Nanobody design against a bacterial DUF465 domain-containing protein

The target was a bacterial DUF465 domain-containing protein.

Target sequence: MERREEELIQQHLNHDDELKAVYEEHLQLKNKLLEYRSKHYLTLEEEMEEKRIHKLKLASKDRMMVILGRYQGRSLAGAAK

Starting nanobody, numbered sequentially along the chain: DVQLVESGGGLVQAGGSLRVSCAASGRTISNDPVGWFRQAPGKEREFVAAIGPRDGSTYYADSVKGRFTISRDSAKNTVYLQMNSLKPEDTAVYYCAAGDDAGAYDPTNRNEYDYWGQGTQVTVSS

The predicted pose of the binder on its target:
């Protein structure tokens, strides 16, 4: 997460329930991926699950960027940077 | 906490060379995907180069292929971008980014990267 994006998230967590839910989901997915990264060996089932979780992490990030874009579009500039 | 700090930016004449560095602290990035992105004024941030986890596979944007080289020094926990034959259109703020996941990833997608530096300015004069 870029510093600018993290700051904007923290500004709005307390009053944007959608952003809060997606941000918490993103952190949970990130932590789960780190557990797989700490292992020396993954079974085939674990590898498939890791790939699934990676896709969900990316989707959660994309969804957060859409939400943050609403705040940037409402104030001054266009897309988030 | 993980921090990425870029350095080595500056002013250089067209045709010149510059090396920018990305030093990590708080985490060893030797097995992480690391990418360089750049943003010129009024433009979107664009992919420049990346070095893959563990095997050191390298990826380059077409606009920089043959001119830029990404490399890793694991002992210094640092990634370099050597920029040769610089052009005025290379003028931008250059950002370093690192991921914490070596799974299937798209090196050109900025959302693959979890940690970002503050950027270093590179200015190429005519």
């Amino acid at each position: 997460m870029e510093r600018r994006e993290e700051e904007l998230i923290q500004q709005h967590l307390n009053h944007d329930d959608e952003l809060k839910a997606v941000y918490e989901e993103h952190l949970q997915l990130k932590n789960k991926l780190l557990e797989y990264r700490s292992k020396h060996y993954l079974t085939l089932e674990e590898e498939m699950e890791e790939k699934r979780i990676h896709k969900l992490k990316l989707a959660s990030k994309d969804r957060m960027m859409v939400i943050l874009g609403r705040y940037q579009g409402r104030s001054l500039a266009g897309a988030a940077k | 906490d993980v921090q990425l700090v870029e350095s080595g930016g500056g002013l250089v004449q067209a045709g010149g060379s510059l090396r920018v560095s990305c030093a990590a602290s708080g985490r060893t990035i030797s097995n992480d995907p690391v990418g360089w992105f750049r943003q010129a004024p009024g433009k979107e941030r664009e992919f420049v180069a990346a070095i893959g986890p563990r095997d050191g596979s390298t990826y380059y944007a077409d606009s920089v292929k043959g001119r830029f080289t990404i490399s890793r020094d694991s002992a210094k926990n640092t990634v370099y971008l050597q920029m040769n034959s610089l052009k005025p259109e290379d003028t931008a703020v250059y950002y370093c980014a690192a991921g914490d996941d070596a799974g299937a990833y798209d090196p050109t997608n900025r959302n693959e990267y979890d940690y970002w530096g503050q950027g270093t300015q590179v200015t190429v004069s005519s």

All structures and binding outcomes here were predicted, not measured.

Round 1 made the swaps D101N/A102N in the binder's CDR3. Asp101 had hydrogen-bonded to target His54, while Ala102 had no steady contact. Judged against the starting design, the predicted hold was firmer. Asn101 kept the bond and packed on His54, and Asn102 packed on target Arg37. This added packing may have outweighed a lost salt bridge between binder Asp100 and target Lys57. Both swaps entered the running best.

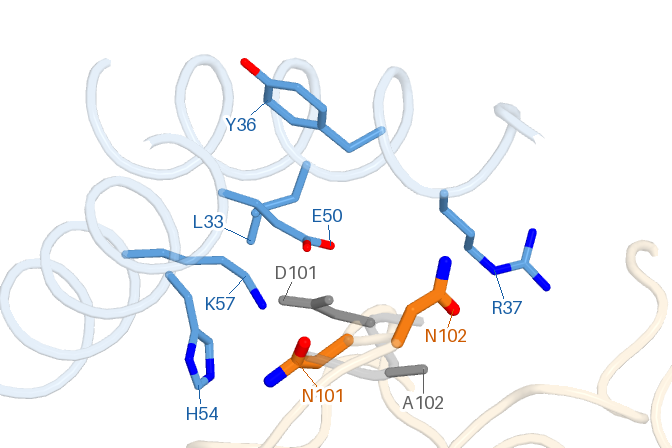
D101N/A102N, with old side chains gray, new ones orange and target residues, including Arg37 and His54, blue. In every panel, a dashed line is a polar contact in that particular model; the description keeps to bonds found in a majority of the models.

Round 2 tried D55P/N101D. Asp55 in CDR2 had no steady contact, and Asn101 had bonded to target His54. The computed verdict was strongly destabilizing for binding. No reliable pose emerged, so contacts could not explain the loss.

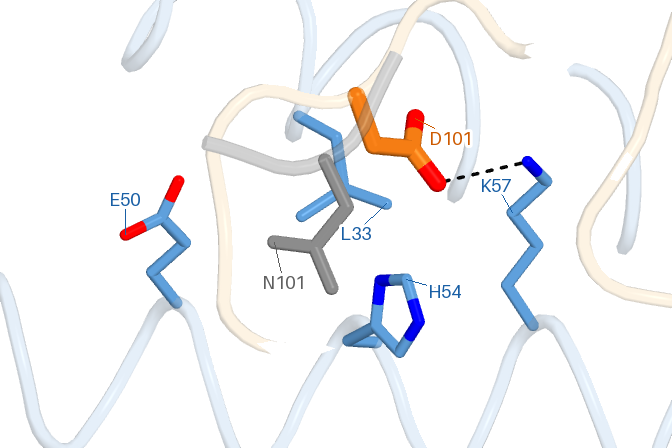
N101D near target Glu50, His54 and Lys57.

Round 3 tried T28S/N101D, changing the same His54 partner along with CDR1's Thr28, which had a backbone hydrogen bond with target Arg37. Bearing these swaps, the binder was predicted to bind far less strongly. Its placement was uncertain, and suspicion fell on the recurring N101D.

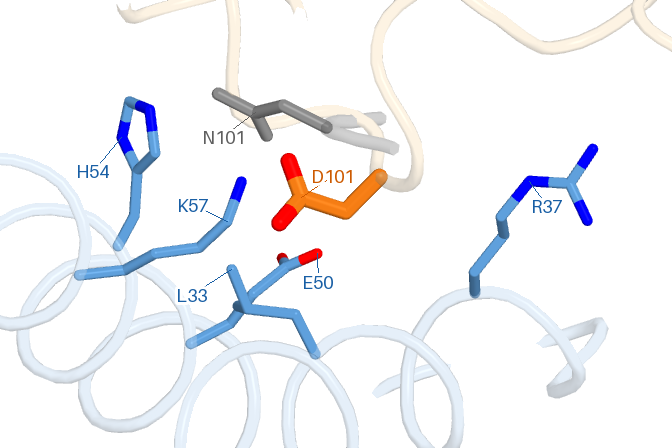
N101D overlaid on the earlier pose, near target Arg37 and His54.

Round 4 made N101D alone, replacing the amide against target His54 with a carboxylate. Against the running best, the modelled hold was far looser. There was no dependable pose to show why, but this swap alone could have accounted for the previous two losses.

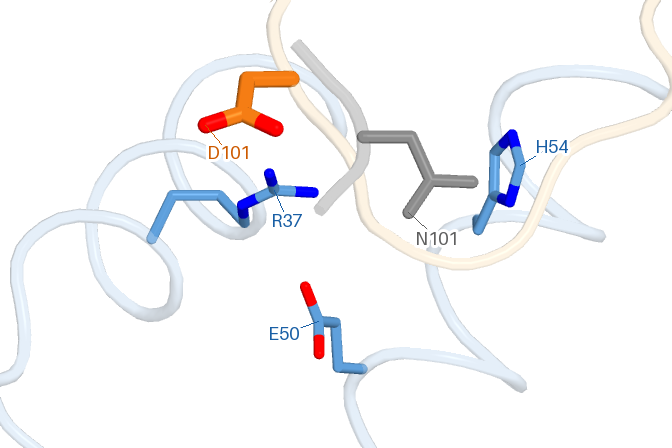
N101D near target Arg37, Glu50 and His54.

Round 5 tried D32L/R110N. Asp32 in CDR1 had formed a salt bridge with target Arg37, and Arg110 in CDR3 another with target Glu2. The change was predicted to destabilize binding. The variant could not be placed reliably, though removing both charge pairs was a plausible cause.

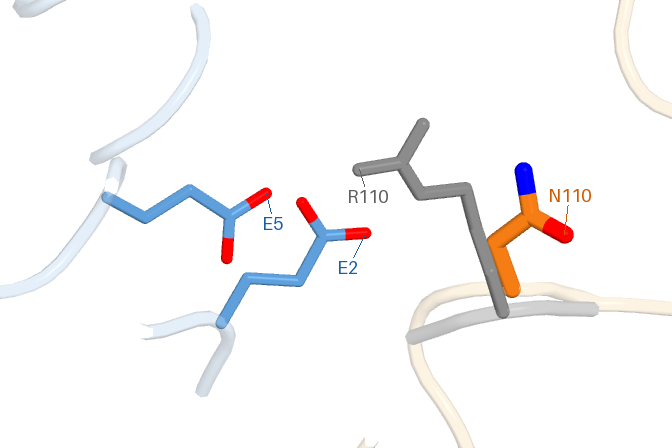
R110N near target Glu2 and Glu5.

Round 6 tried G52L/N101D. Gly52 in CDR2 had no steady contact, and Asn101 still lay against target His54. With these swaps, the binder was expected to bind more strongly, and it became the running best. The pose shifted: Asp101 packed on target Leu33, His54 and Lys57 and formed a salt bridge with that lysine. Binder Asp100 paired with target Lys30, binder Asn102 hydrogen-bonded to target Arg37, and binder Tyr105 packed on target His54. Binder Arg27 and Thr28 lost their grip on Arg37, and Asp100 left target Leu34.

Only G52L separated this variant from round 4. Leu52 made no steady target contact, so it probably acted indirectly, perhaps by positioning the loops so that Asp101 could reach a positive partner.

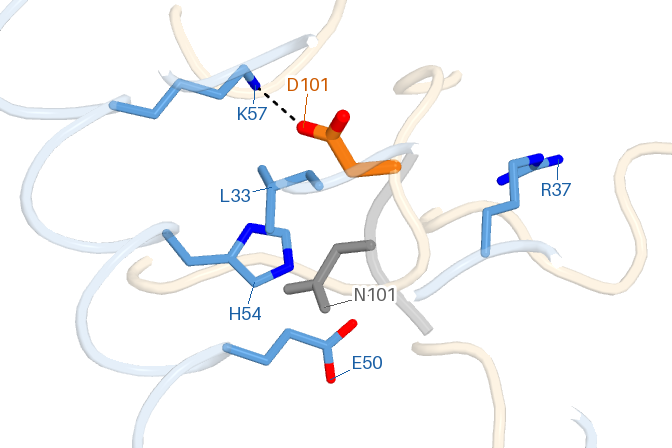
N101D near target Leu33, His54 and Lys57.

Round 7 tried R27D/N102S. Arg27 in CDR1 had sat near the like charge of target Arg37. Asn102 had packed on that arginine and hydrogen-bonded to it and to the backbone of target Tyr36. Relative to the running best, the predicted hold was much looser. The pose moved and neither new residue kept a steady contact, so any relief of repulsion apparently did not compensate.

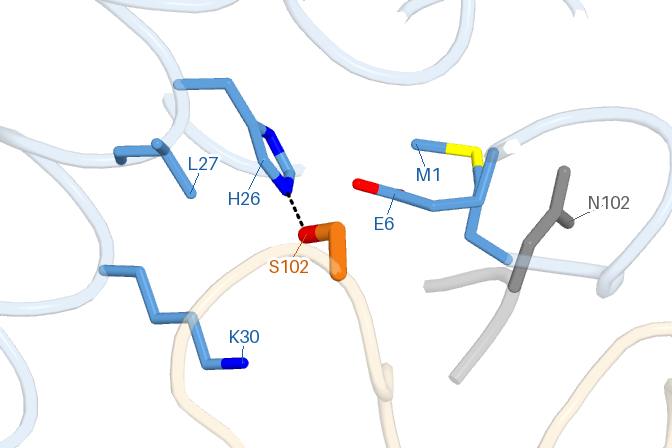
N102S near target His26, Leu27 and Lys30, with the old binder overlaid on the new pose.

Round 8 tried N102L/Y105E in CDR3. Asn102 had engaged target Tyr36 and Arg37, while Tyr105 had rested on target His54, Lys55 and Leu58. The modelled effect on binding was strongly destabilizing. No trustworthy pose resulted, but glutamate would likely cover that stretch of helix less well than an aromatic ring.

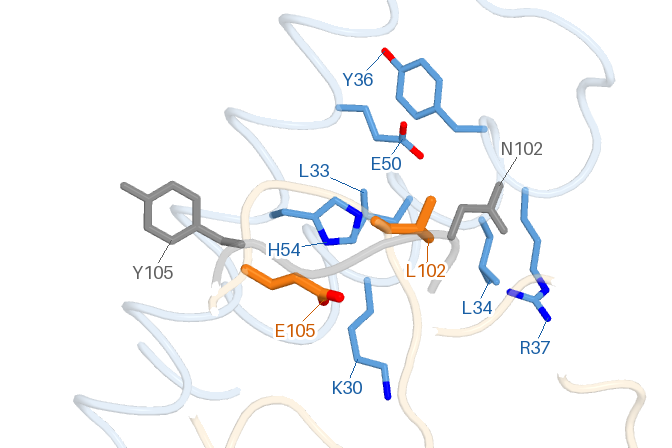
N102L/Y105E overlaid on the earlier pose, near target Tyr36, Arg37 and His54.

Round 9 made R110Y, replacing the arginine paired with target Glu2. Carrying this swap, the binder was predicted to bind much less strongly. Tyr110 found no steady partner, the pose shifted, and binder Asn102 lost its hydrogen bond to target Arg37. As in round 5, a neutral side chain could not supply a charge pair that may have steadied the pose.

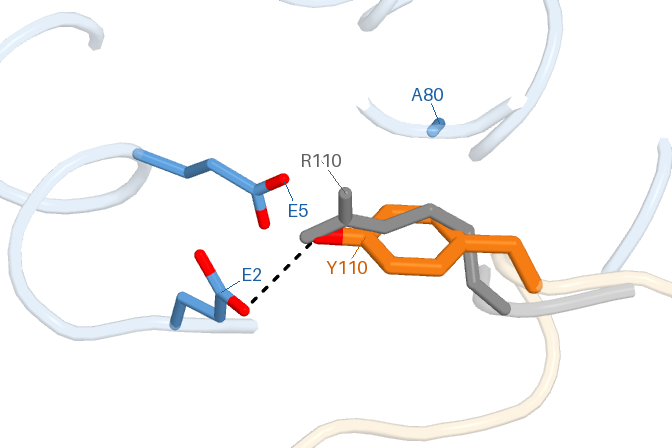
R110Y near target Glu2 and Glu5.

Round 10 tried D32N/N102A. Both old residues had held target Arg37, Asp32 by a salt bridge and Asn102 by hydrogen bonding and packing. Beside the running best, the computed hold was far looser. Asn32 only grazed Arg37, and Ala102 scarcely reached target Glu50. The binder gained contacts at target Met1, Glu2 and Lys51 but lost packing on Lys57 and Leu58. Releasing Arg37 probably contributed, though neither swap was isolated.

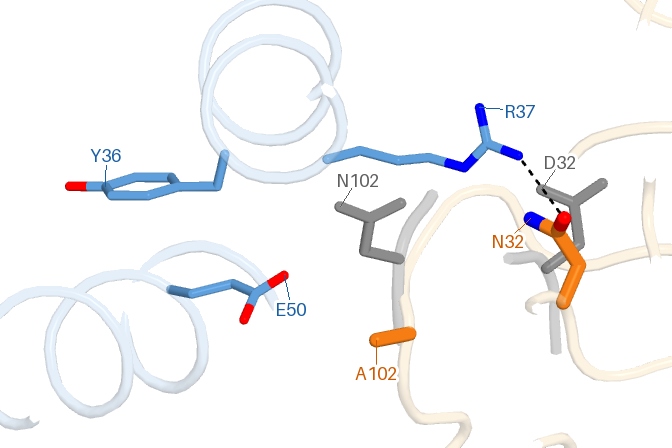
D32N/N102A near target Tyr36, Arg37 and Glu50.

Round 11 tried A104N/E112F in CDR3. Ala104 had brushed target His54, and Glu112 had packed against target Leu58. The predicted verdict was strongly destabilizing for binding. Without a reliable pose, crowding by the larger side chains remained a guess.

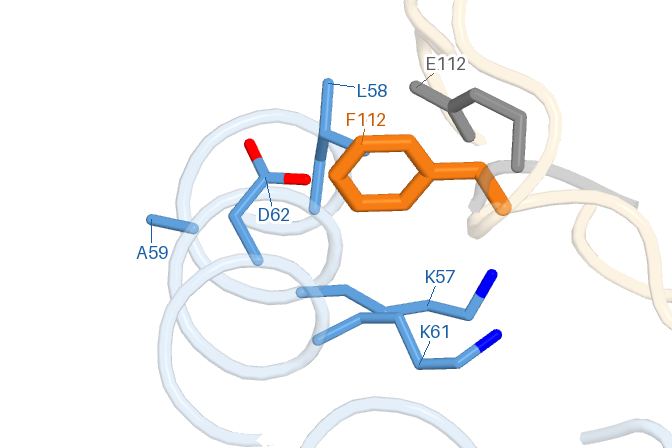
E112F overlaid on the earlier pose, near target Leu58 and Lys61.

Round 12 tried N102E/N111R. Asn102 had bonded to target Tyr36 and Arg37, while CDR3's Asn111 had leaned on target Lys61 and hydrogen-bonded to target Asp62. So modified, the binder was expected to bind far less strongly. The new charges looked complementary to Arg37 and Asp62, but no credible pose appeared to explain the result.

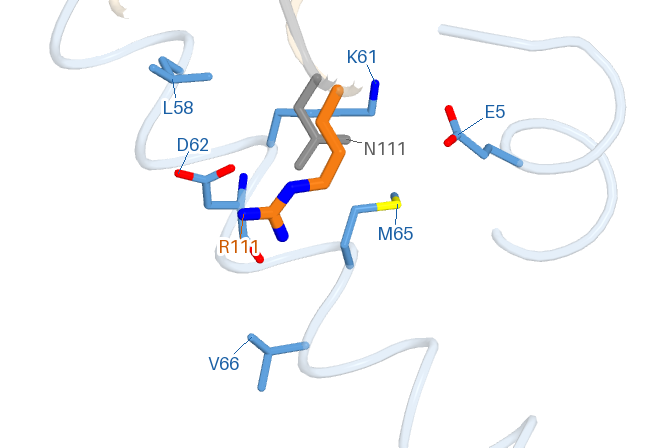
N111R overlaid on the earlier pose, near target Lys61 and Asp62.

Round 13 tried D100F/E112S in CDR3. Asp100 had paired with target Lys30, and Glu112 had rested on target Leu58. Judged against the running best, the predicted hold was much looser. The pose was unresolved, but removing two acids plausibly weakened attraction to this lysine-rich surface.

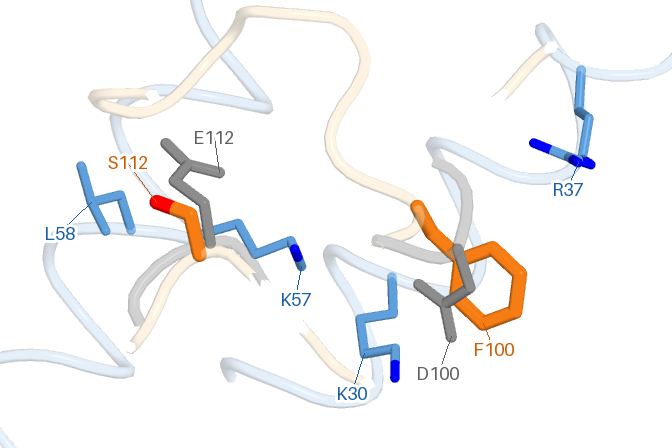
D100F/E112S overlaid on the earlier pose, near target Lys30 and Leu58.

Round 14 tried R27Q/N102I. Arg27 had been close to target Arg37, and Asn102 had bonded to it and to target Tyr36. The pair was computed to destabilize binding severely. In a different pose, Ile102 packed on target Tyr23, His26, Lys61 and Met64, with a backbone hydrogen bond to target Lys30. These contacts apparently did not make up for leaving the earlier arrangement.

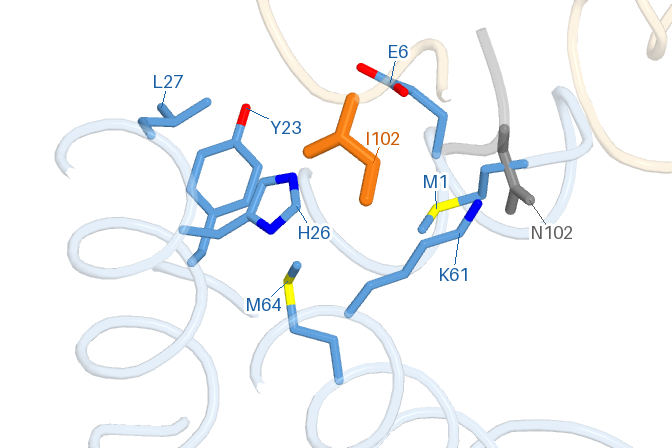
N102I near target Tyr23, His26, Lys61 and Met64, with the old binder overlaid on the new pose.

Round 15 tried N109F/D114N in CDR3. Asn109 had packed on target Leu58 and hydrogen-bonded to target Asp62. Asp114 had bonded to the backbone of target Met1 and paired with target Lys30. Bearing these swaps, the binder was predicted to bind far less strongly. No pose could be trusted, though losing the amide at 109 or the charge at 114 may have been responsible.

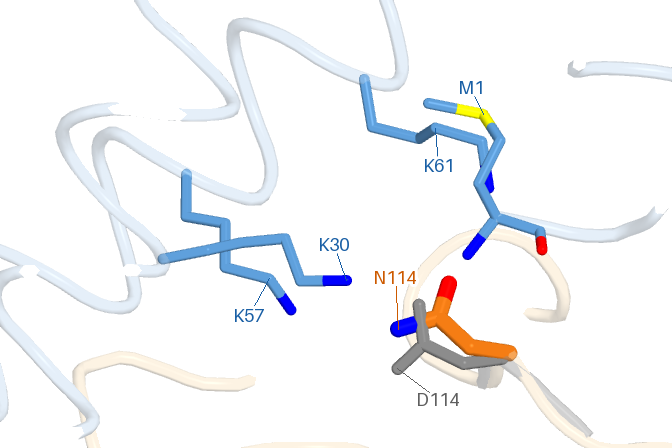
D114N overlaid on the earlier pose, near target Met1 and Lys30.

Round 16 made N102G, removing the side chain of the residue bonded to target Tyr36 and Arg37. Against the running best, the predicted hold was firmer, and the swap was kept. Gly102 only skimmed target Arg37, Glu50 and His54, and binder Tyr105 lost its packing on target Leu58, so contacts did not explain the gain. Glycine may have allowed a less strained loop. The result also suggested that earlier losses involving position 102 reflected more than missing asparagine bonds.

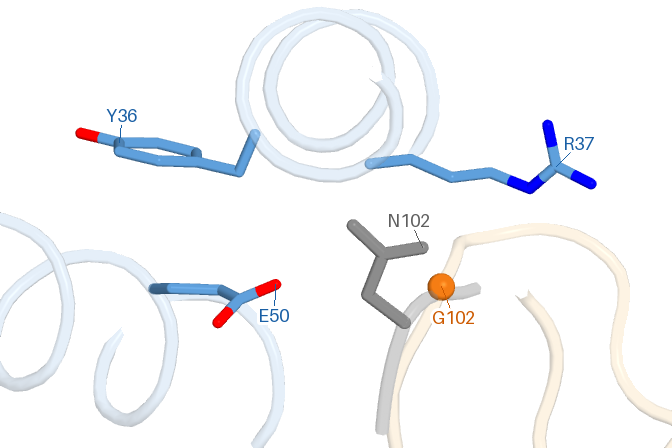
N102G near target Tyr36, Arg37 and Glu50.

The round 16 design was the best overall, differing from the start by just G52L/A102G. It was predicted to bind far better than the starting nanobody, with moderate confidence in the modelled interface.

Final sequence: DVQLVESGGGLVQAGGSLRVSCAASGRTISNDPVGWFRQAPGKEREFVAAILPRDGSTYYADSVKGRFTISRDSAKNTVYLQMNSLKPEDTAVYYCAAGDDGGAYDPTNRNEYDYWGQGTQVTVSS

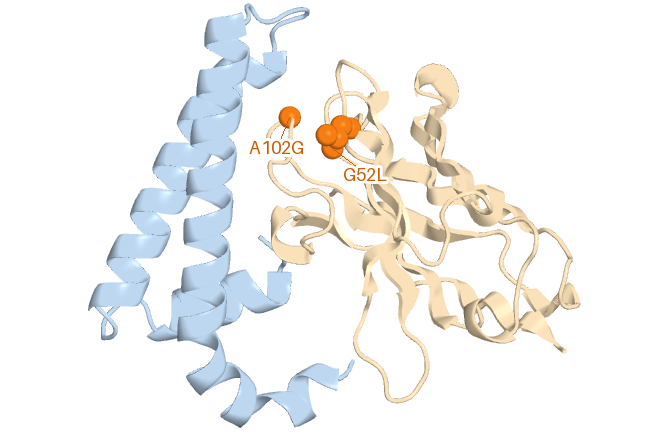
The final complex, with the target pale blue, the binder pale orange and the changes from the start, G52L/A102G, as orange spheres.

Overall, the predictions favored acidic binder residues facing the target's positive charges: Asp32 at Arg37, Asp100 and Asp114 at Lys30, and Asp101 at Lys57. Along the target helix, they favored keeping the binder's aromatic Tyr105 on His54 and Lys55, Glu112 on Leu58, and the amides of Asn109 and Asn111 at Asp62, although this evidence came mostly from paired swaps. Two binder residues that were never varied also carried the interface: Arg54 engaged target Tyr36, Lys39, Leu42 and Glu50, and framework Trp116 engaged target Glu2.

The clearest predicted gains came from binder residues with little or no target contact, leucine at 52 and glycine at 102. The predictions disfavored combining Asp101 and Asn102 without Leu52, and also the pairs that stripped interface acids or added bulk at 109, 111 or 112. They argued against neutralizing Arg110 too, even though its salt bridge was not among the final model's contacts.